# Mutating a helical minibinder against an antibiotic biosynthesis monooxygenase

The target is an antibiotic biosynthesis monooxygenase from a Gammaproteobacteria bacterium, possibly a single domain of it.

Target sequence: MPIDADEEYSNAAVPKPHFAVVLVPARSRSRFSASCVEIFDSALSAMNHADPSNRKFAARVSGPSKSSEGQSIFYLLEWLDESP

The binder is a 93-residue helical miniprotein.

Starting sequence: QPPIVLSREEVKIRVREILKQMEEFLKENKGKSSYKRKLRNFLTMLKNPDEISEKFYEKQQREGLTFSSKEQITIDIVRFMRKFAREEIRKQQ

Structure prediction before any mutation:
């Protein structure tokens, strides 16, 4: 079973967990447009930047990934404190 | 990977590190939004780090808590601190 750079085994293609703040406008889903996600280098930094009253929640997310339509997205892994 | 259980001293160290980082965060972003004002108010309720540390350690022991990573320890301590601060604020009302 050969592996080559074009077979999705490239070192850049694997989605990774990140700490983030996610803007959740109205209804929460388990996937989010990358435009709604701000990545932070630590859980503490993400939690410090959360602002639930403005619908911004700290999370662990997985991504970036591509949807079937080619949109850059992140998947929710967990909410770090308050959830929408 | 073995689960992590913190000693009493390790809890004290981590609580103080987290409080220091939160204070530094507030200094870098003074006056930017109302949620920062809320965090500042929570931090005034966290002025006794030894009490916070002891209560978190007691919770770990009582509930048999273990942690999978350093990041999870930070998340759980910060969640505990926020809950502690909200309860302290409620007592003043």
């Amino acid at each position: 079973m050969p592996i080559d750079a074009d077979e999705e085994y490239s070192n850049a293609a694997v989605p990774k967990p990140h700490f983030a703040v996610v803007l959740v406008p109205a209804r929460s889903r388990s996937r989010f447009s990358a435009s709604c996600v701000e990545i932070f280098d630590s859980a503490l930094s993400a939690m410090n930047h959360a602002d639930p009253s403005n619908r911004k929640f700290a999370a662990r997310v997985s991504g970036p990934s591509k949807s079937s339509e080619g949109q850059s997205i992140f998947y929710l892994l967990e909410w770090l404190d308050e959830s929408p | 990977q073995p689960p992590i259980v913190l000693s009493r001293e390790e809890v004290k160290i981590r609580v103080r590190e987290i409080l220091k980082q939160m204070e530094e965060f507030l200094k870098e972003n003074k006056g930017k939004s109302s949620y920062k004002r809320k965090l500042r108010n929570f931090l005034t309720m966290l002025k006794n780090p030894d009490e916070i540390s002891e209560k978190f350690y007691e919770k770990q022991q009582r509930e048999g808590l273990t942690f999978s990573s350093k990041e999870q320890i930070t998340i759980d301590i910060v969640r505990f601190m926020r809950k502690f601060a909200r309860e302290e604020i409620r007592k003043q009302q």

The site comprises the target's helical residues A43, L44, S45, M47, N48 and H49, strand residues F19 and E78, and loop residues S42, A50, D51, S53, N54, L80, D81 and E82. All structures and changes in binding here come from computation, not from measurement.

Each design mutates the baseline, the best binder so far, and is compared with it. Mutated positions always belong to the binder.

## 1. Q21L and V78I

Q21 in helix 1 rests against target L44, and V78 in helix 3 against target M47. Predicted affinity is lower with the pair. L21 keeps its contact, I78 reaches both L44 and M47, and binder R86 gains a salt bridge to target D81. These added contacts do not explain the loss.

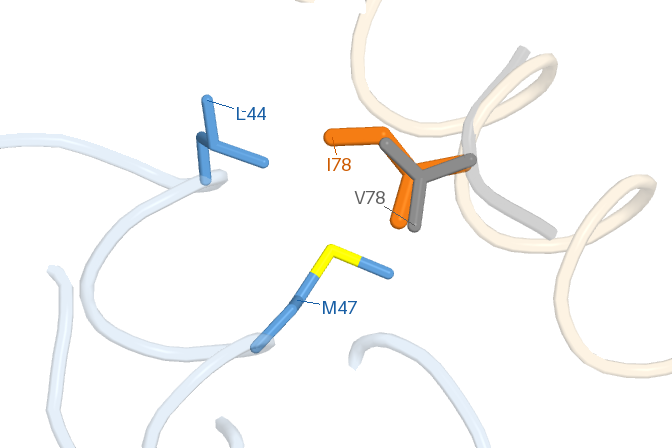
V78I beside target L44 and M47, with the old side chain gray, the new one orange and target residues blue. Each close-up shows one of several predicted models, with close polar atoms joined by dashes; the text goes by what most predictions agree on, which may be fewer bonds.

## 2. R79Q and R82A

These helix 3 arginines hydrogen-bond to the target backbone, R79 at L80 and R82 at M47, and R82 also forms a salt bridge with target D81. Predicted affinity falls sharply, and the binder cannot be placed reliably. Removing both positive charges near an acidic loop may be responsible.

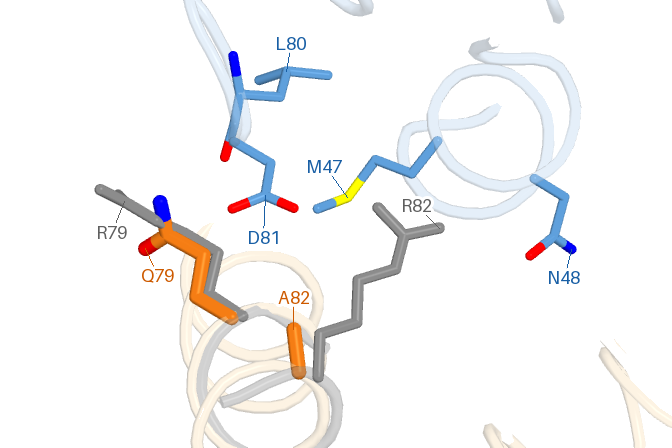
R79Q and R82A laid onto the baseline pose, near target M47, N48, L80 and D81.

## 3. I75L

I75 in helix 3 sits against target A43, M47 and L80. This mutation alone gives much lower predicted affinity and an uncertain binding mode. Leucine is equally large and similarly hydrophobic but branches farther from the backbone, so the patch probably selects for shape.

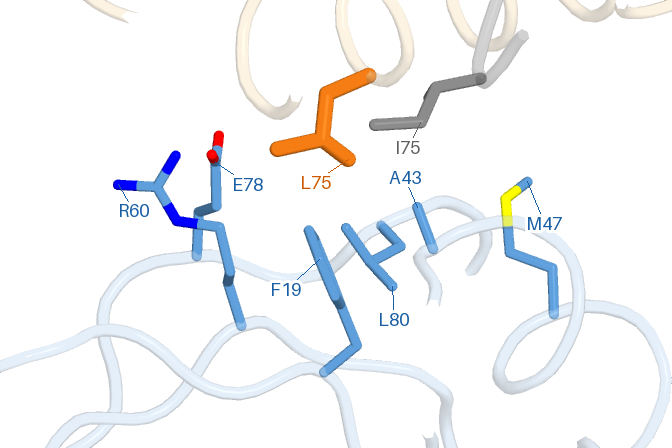
I75L among target residues including A43, M47 and L80.

## 4. Q72K and R82L

In helix 3, Q72 grazes target E78, while R82 engages the target's M47 backbone and D81. Predicted affinity is essentially unchanged, and the baseline stays. K72 forms a salt bridge with E78, L82 leans on D81, and binder R86 pairs with target D81 and E82. The new bridges may compensate for the lost arginine.

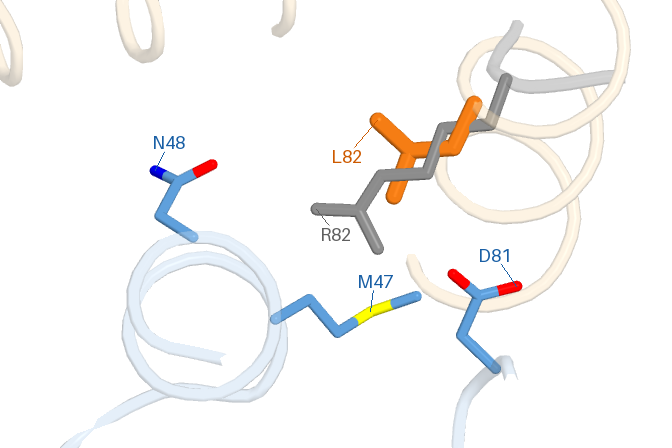
R82L near target M47, N48 and D81.

## 5. F25V

The ring of F25 in helix 1 lies against target N48 and H49. With valine, predicted affinity is lower. V25 only brushes N48, and binder Y35 loses target D51 while binder K38 gains a salt bridge to it. Valine is probably too short to cover the same surface.

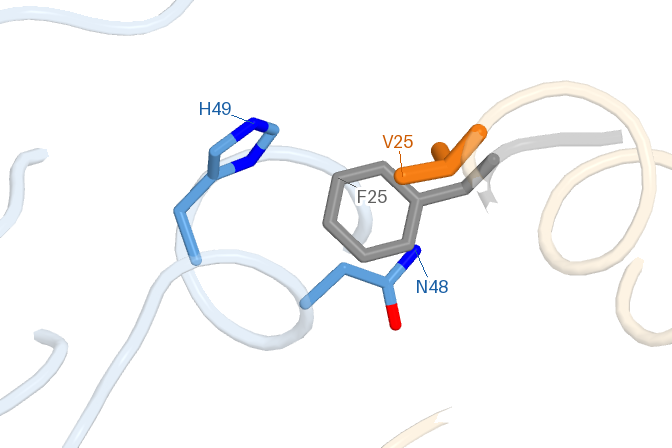
F25V beside target N48 and H49.

## 6. Y35N and I75L

Y35 in helix 2 contacts target A50 and D51, and I75 meets the target's A43, M47 and L80. The design has far lower predicted affinity and no dependable docked structure. I75L did as much by itself, so little can be learned about Y35N.

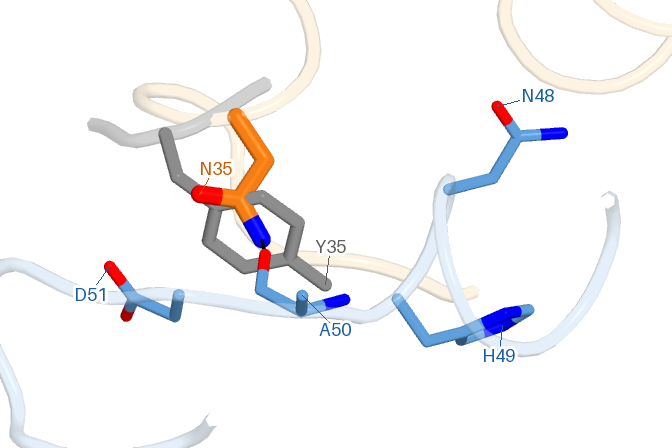
Y35N near target N48, H49, A50 and D51.

## 7. T74F and R82E

T74 in helix 3 lightly touches target L44, and R82 pairs with target D81. Predicted affinity drops steeply, leaving the binder's placement in doubt. E82 on the binder could be repelled by D81, or the phenylalanine could crowd L44; the design cannot separate these.

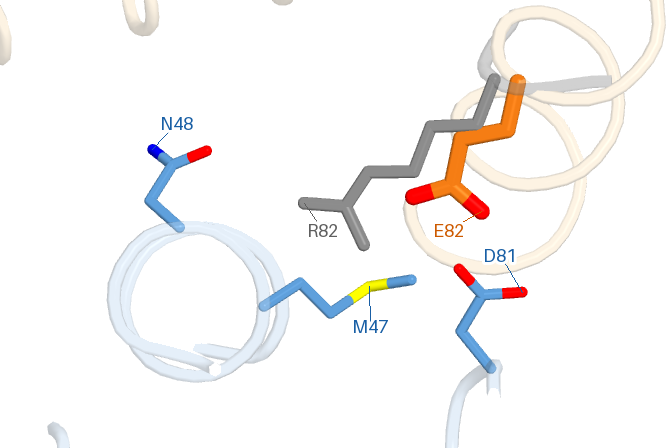
R82E laid onto the baseline pose, near target M47, N48 and D81.

## 8. Q21E and E58K

Q21 contacts target L44, whereas E58 in helix 2 has no persistent target partner. Predicted affinity is higher, and both mutations enter the baseline. E21 still touches L44, K58 has no steady contact, and binder K38 gains a salt bridge to target D51. The benefit may be indirect, since that bridge also appeared with F25V without rescuing it.

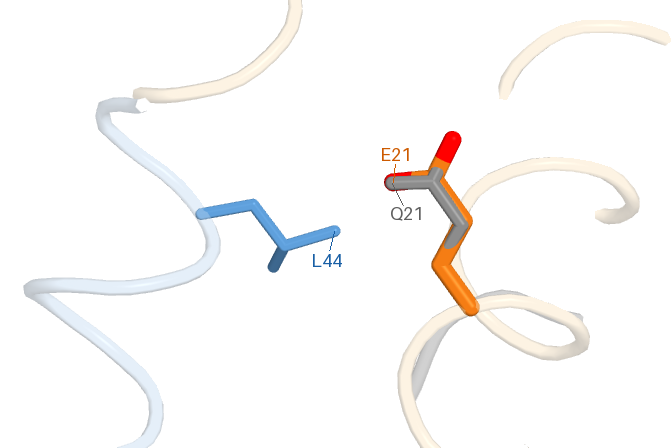
Q21E beside target L44.

## 9. F25Y and E71Q

F25 covers target N48 and H49, and E71 in helix 3 rests on target F19. Together the mutations give much lower predicted affinity, with no trustworthy arrangement of the complex. One adds a hydroxyl and the other removes a charge, but which matters is unresolved here.

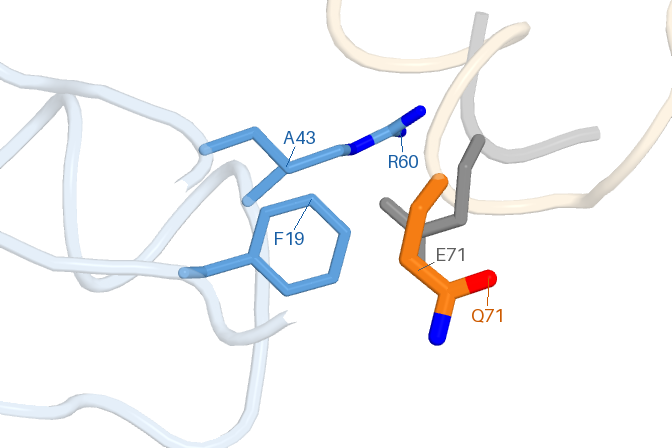
E71Q near target F19, A43 and R60.

## 10. E21L and E71G

These glutamates lie against the target's L44 and F19, respectively. Predicted affinity is far lower, and the binding geometry is uncertain. Glycine removes the side chain that met F19 and may loosen helix 3, although leucine at 21 also featured in the loss in design 1.

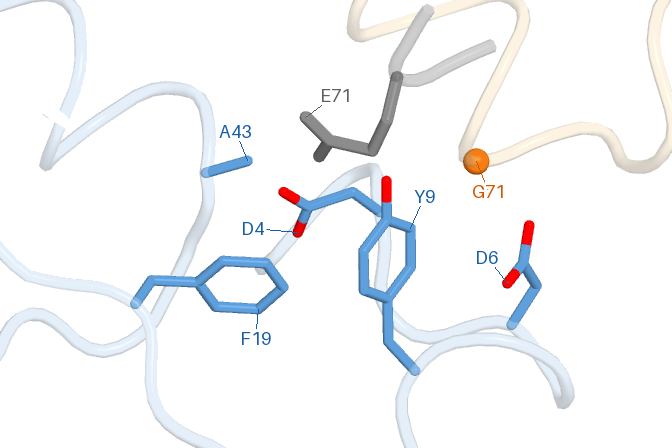
E71G with target D4, D6, Y9, F19 and A43.

## 11. N41E and D76H

Neither N41 in helix 2 nor D76 in helix 3 contacts the target consistently. The pair yields lower predicted affinity. The replacements also lack steady partners, but binder M22 loses target L44 and binder Y35 loses target H49. A shift in the helices is possible, though the cause is unclear.

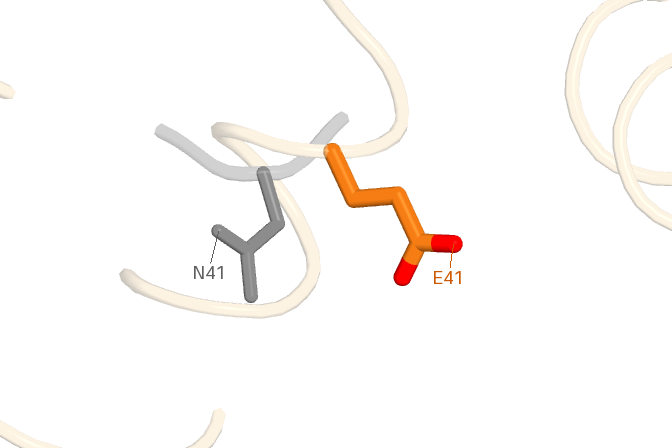
N41E, with no target residue close enough to draw.

## 12. K38R and R79Y

K38 in helix 2 pairs with target D51 and hydrogen-bonds to target S53. R79 bonds to the target backbone at W79 and L80 and touches D81. Predicted affinity is much lower, and no reliable complex emerges. K38R preserves charge, which makes the loss of R79 the likelier cause, without establishing it.

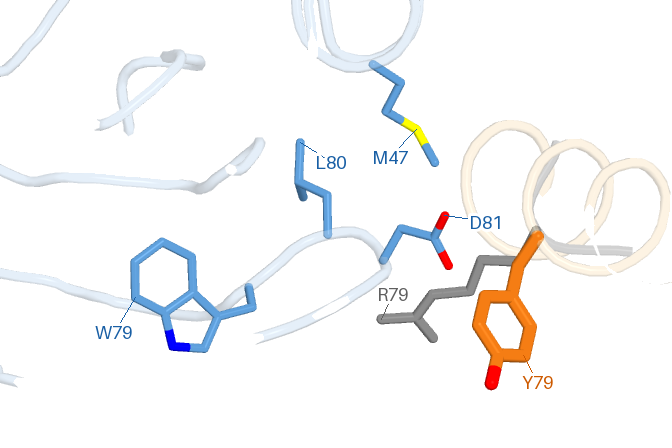
R79Y laid onto the baseline pose, near target M47, W79, L80 and D81.

## 13. I73V and R82K

I73 in helix 3 has no regular target contact, while R82 bonds to the target's M47 backbone and D81. This time predicted affinity is higher, and both mutations are carried forward. K82 keeps the salt bridge but not the backbone bond, and V73 has no steady partner. Binder M22, Y35 and K38 lose contacts with target L44, H49 and D51, respectively. The contacts do not account for the gain, but they suggest the backbone bond is dispensable.

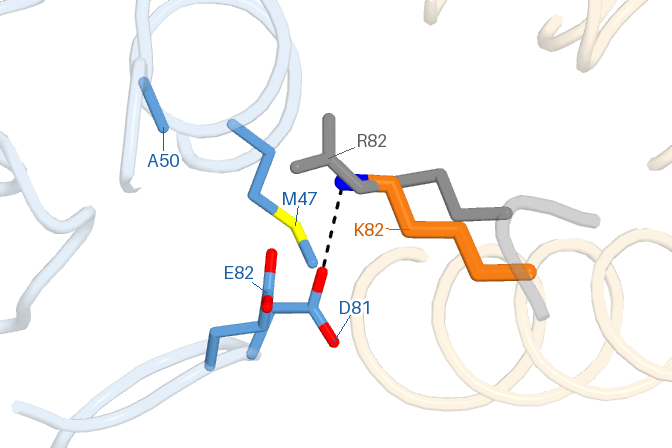
R82K near target M47, A50, D81 and E82.

## 14. F25Y

F25, still against target N48 and H49, is mutated on its own. Predicted affinity is lower. Y25 touches and hydrogen-bonds to H49 but leaves N48, and the M22, Y35 and K38 contacts lost in design 13 return. The hydroxyl may cost more in displaced water or altered ring position than its bond repays.

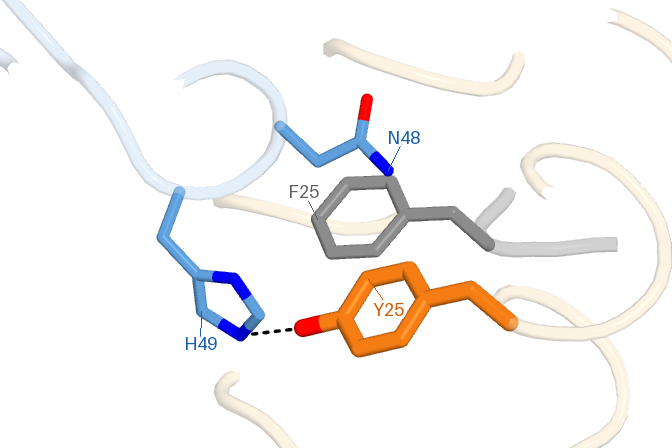
F25Y beside target N48 and H49.

## 15. F25Y and E71Q

The pair from design 9 is applied to the current baseline, where F25 meets target N48 and H49, and E71 touches target F19 and bonds to the target's A43 backbone. The result is lower predicted affinity. Q71 retains both interactions, while Y25 touches N48 and H49 and bonds to the N48 backbone. F25Y alone could explain a loss of this size.

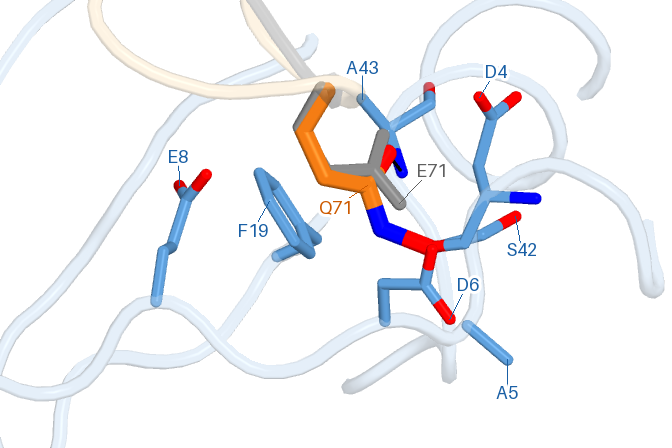
E71Q near target residues including F19, S42 and A43, with the old binder laid onto the new pose.

## 16. F25Y and T74V

F25 lies on target N48 and H49, and T74 skims target L44. Predicted affinity falls a long way. Y25 now only grazes H49, V74 remains marginal at L44, and binder Y35 loses target D51. The drop exceeds that of F25Y alone, suggesting that valine at 74 adds a penalty in this combination.

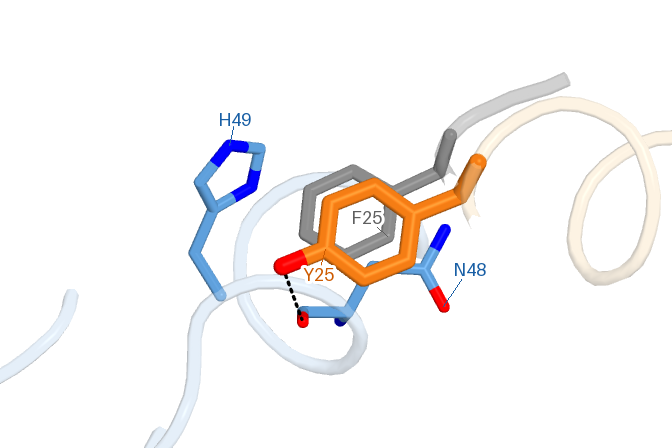
F25Y in design 16, with target N48 and H49.

## 17. F25Y and R79E

F25 contacts target N48 and H49, while R79 bonds to the target backbone at W79 and L80. Predicted affinity is far lower, and the binder's position is uncertain. Beyond the cost of tyrosine, glutamate probably suffers because it cannot donate those hydrogen bonds and brings negative charge near target D81.

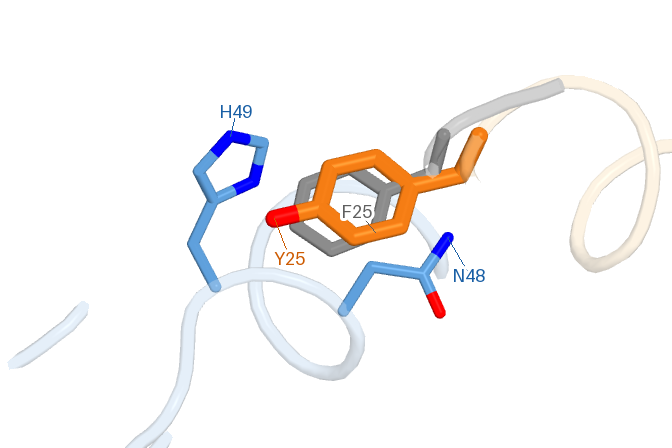
F25Y in design 17, with target N48 and H49.

## 18. I18F and F25Y

In helix 1, I18 rests against target L44 and F25 against target N48 and H49. There is a large fall in predicted affinity. F18 hardly reaches L44 and Y25 keeps only H49, although binder V78 gains L44 and K82 bonds to the target's M47 backbone. The bulkier ring at 18 probably fits poorly, compounding F25Y.

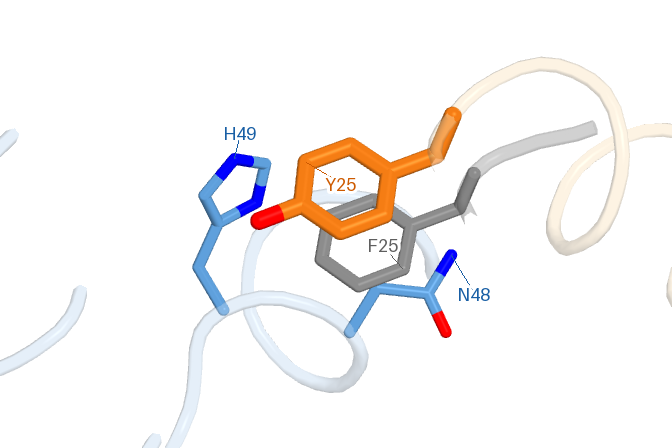
F25Y in design 18, with target N48 and H49.

## 19. L39K

L39 in helix 2 has no lasting contact with the target. With lysine, predicted affinity is much higher, and the mutation is kept. K39 has no steady partner either, but its neighbours engage: binder S33 hydrogen-bonds to target N54, R37 pairs with target D51, and K38 bonds to the target's N48 backbone. Binder Y35 gives up D51, and R79 loses its backbone bonds. Lysine probably acts indirectly, repositioning the start of helix 2 and the preceding loop.

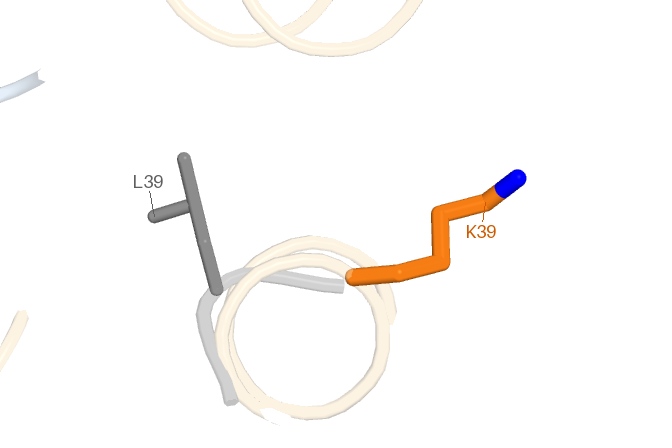
L39K with the old binder laid onto the new pose and no target residue close enough to draw.

## The best design and what the target wants

Design 19 is the best overall, carrying Q21E, L39K, E58K, I73V and R82K. Its predicted affinity is far higher than the starting binder's, and its interface is modelled with confidence.

Final sequence: QPPIVLSREEVKIRVREILKEMEEFLKENKGKSSYKRKKRNFLTMLKNPDEISEKFYKKQQREGLTFSSKEQVTIDIVRFMKKFAREEIRKQQ

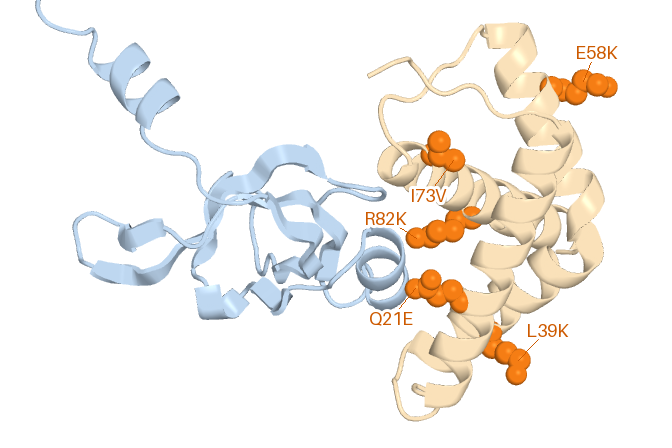
The final complex, with the target pale blue, the binder pale orange and side chains that differ from the start as orange spheres.

The predictions favor a closely fitted hydrophobic centre. Binder I75 meets target A43, M47 and L80, with V78 on M47 and I18 on L44. E21 and E71 flank this centre at target L44 and F19. Position 25 prefers phenylalanine against target N48 and H49, over both valine and tyrosine.

Around the centre, they favor positive and hydrogen-bonding side chains: R79 and K82 by the target's D81 and E82, R37 at D51, K38 at the N48 and A50 backbone, and S33 at N54. Every design replacing R79 fares much worse, though always with a second mutation, whereas position 82 tolerates leucine alongside Q72K. Lysine at 39 is favored despite having no steady target contact.

The clearest mutations to avoid are I75L, F25V and F25Y. Paired mutations also argue, less firmly, against acidic residues at 79 or 82, bulky rings at 18 or 74, valine at 74, leucine at 21 and glycine at 71. Added contacts alone are a poor guide to predicted affinity at this site.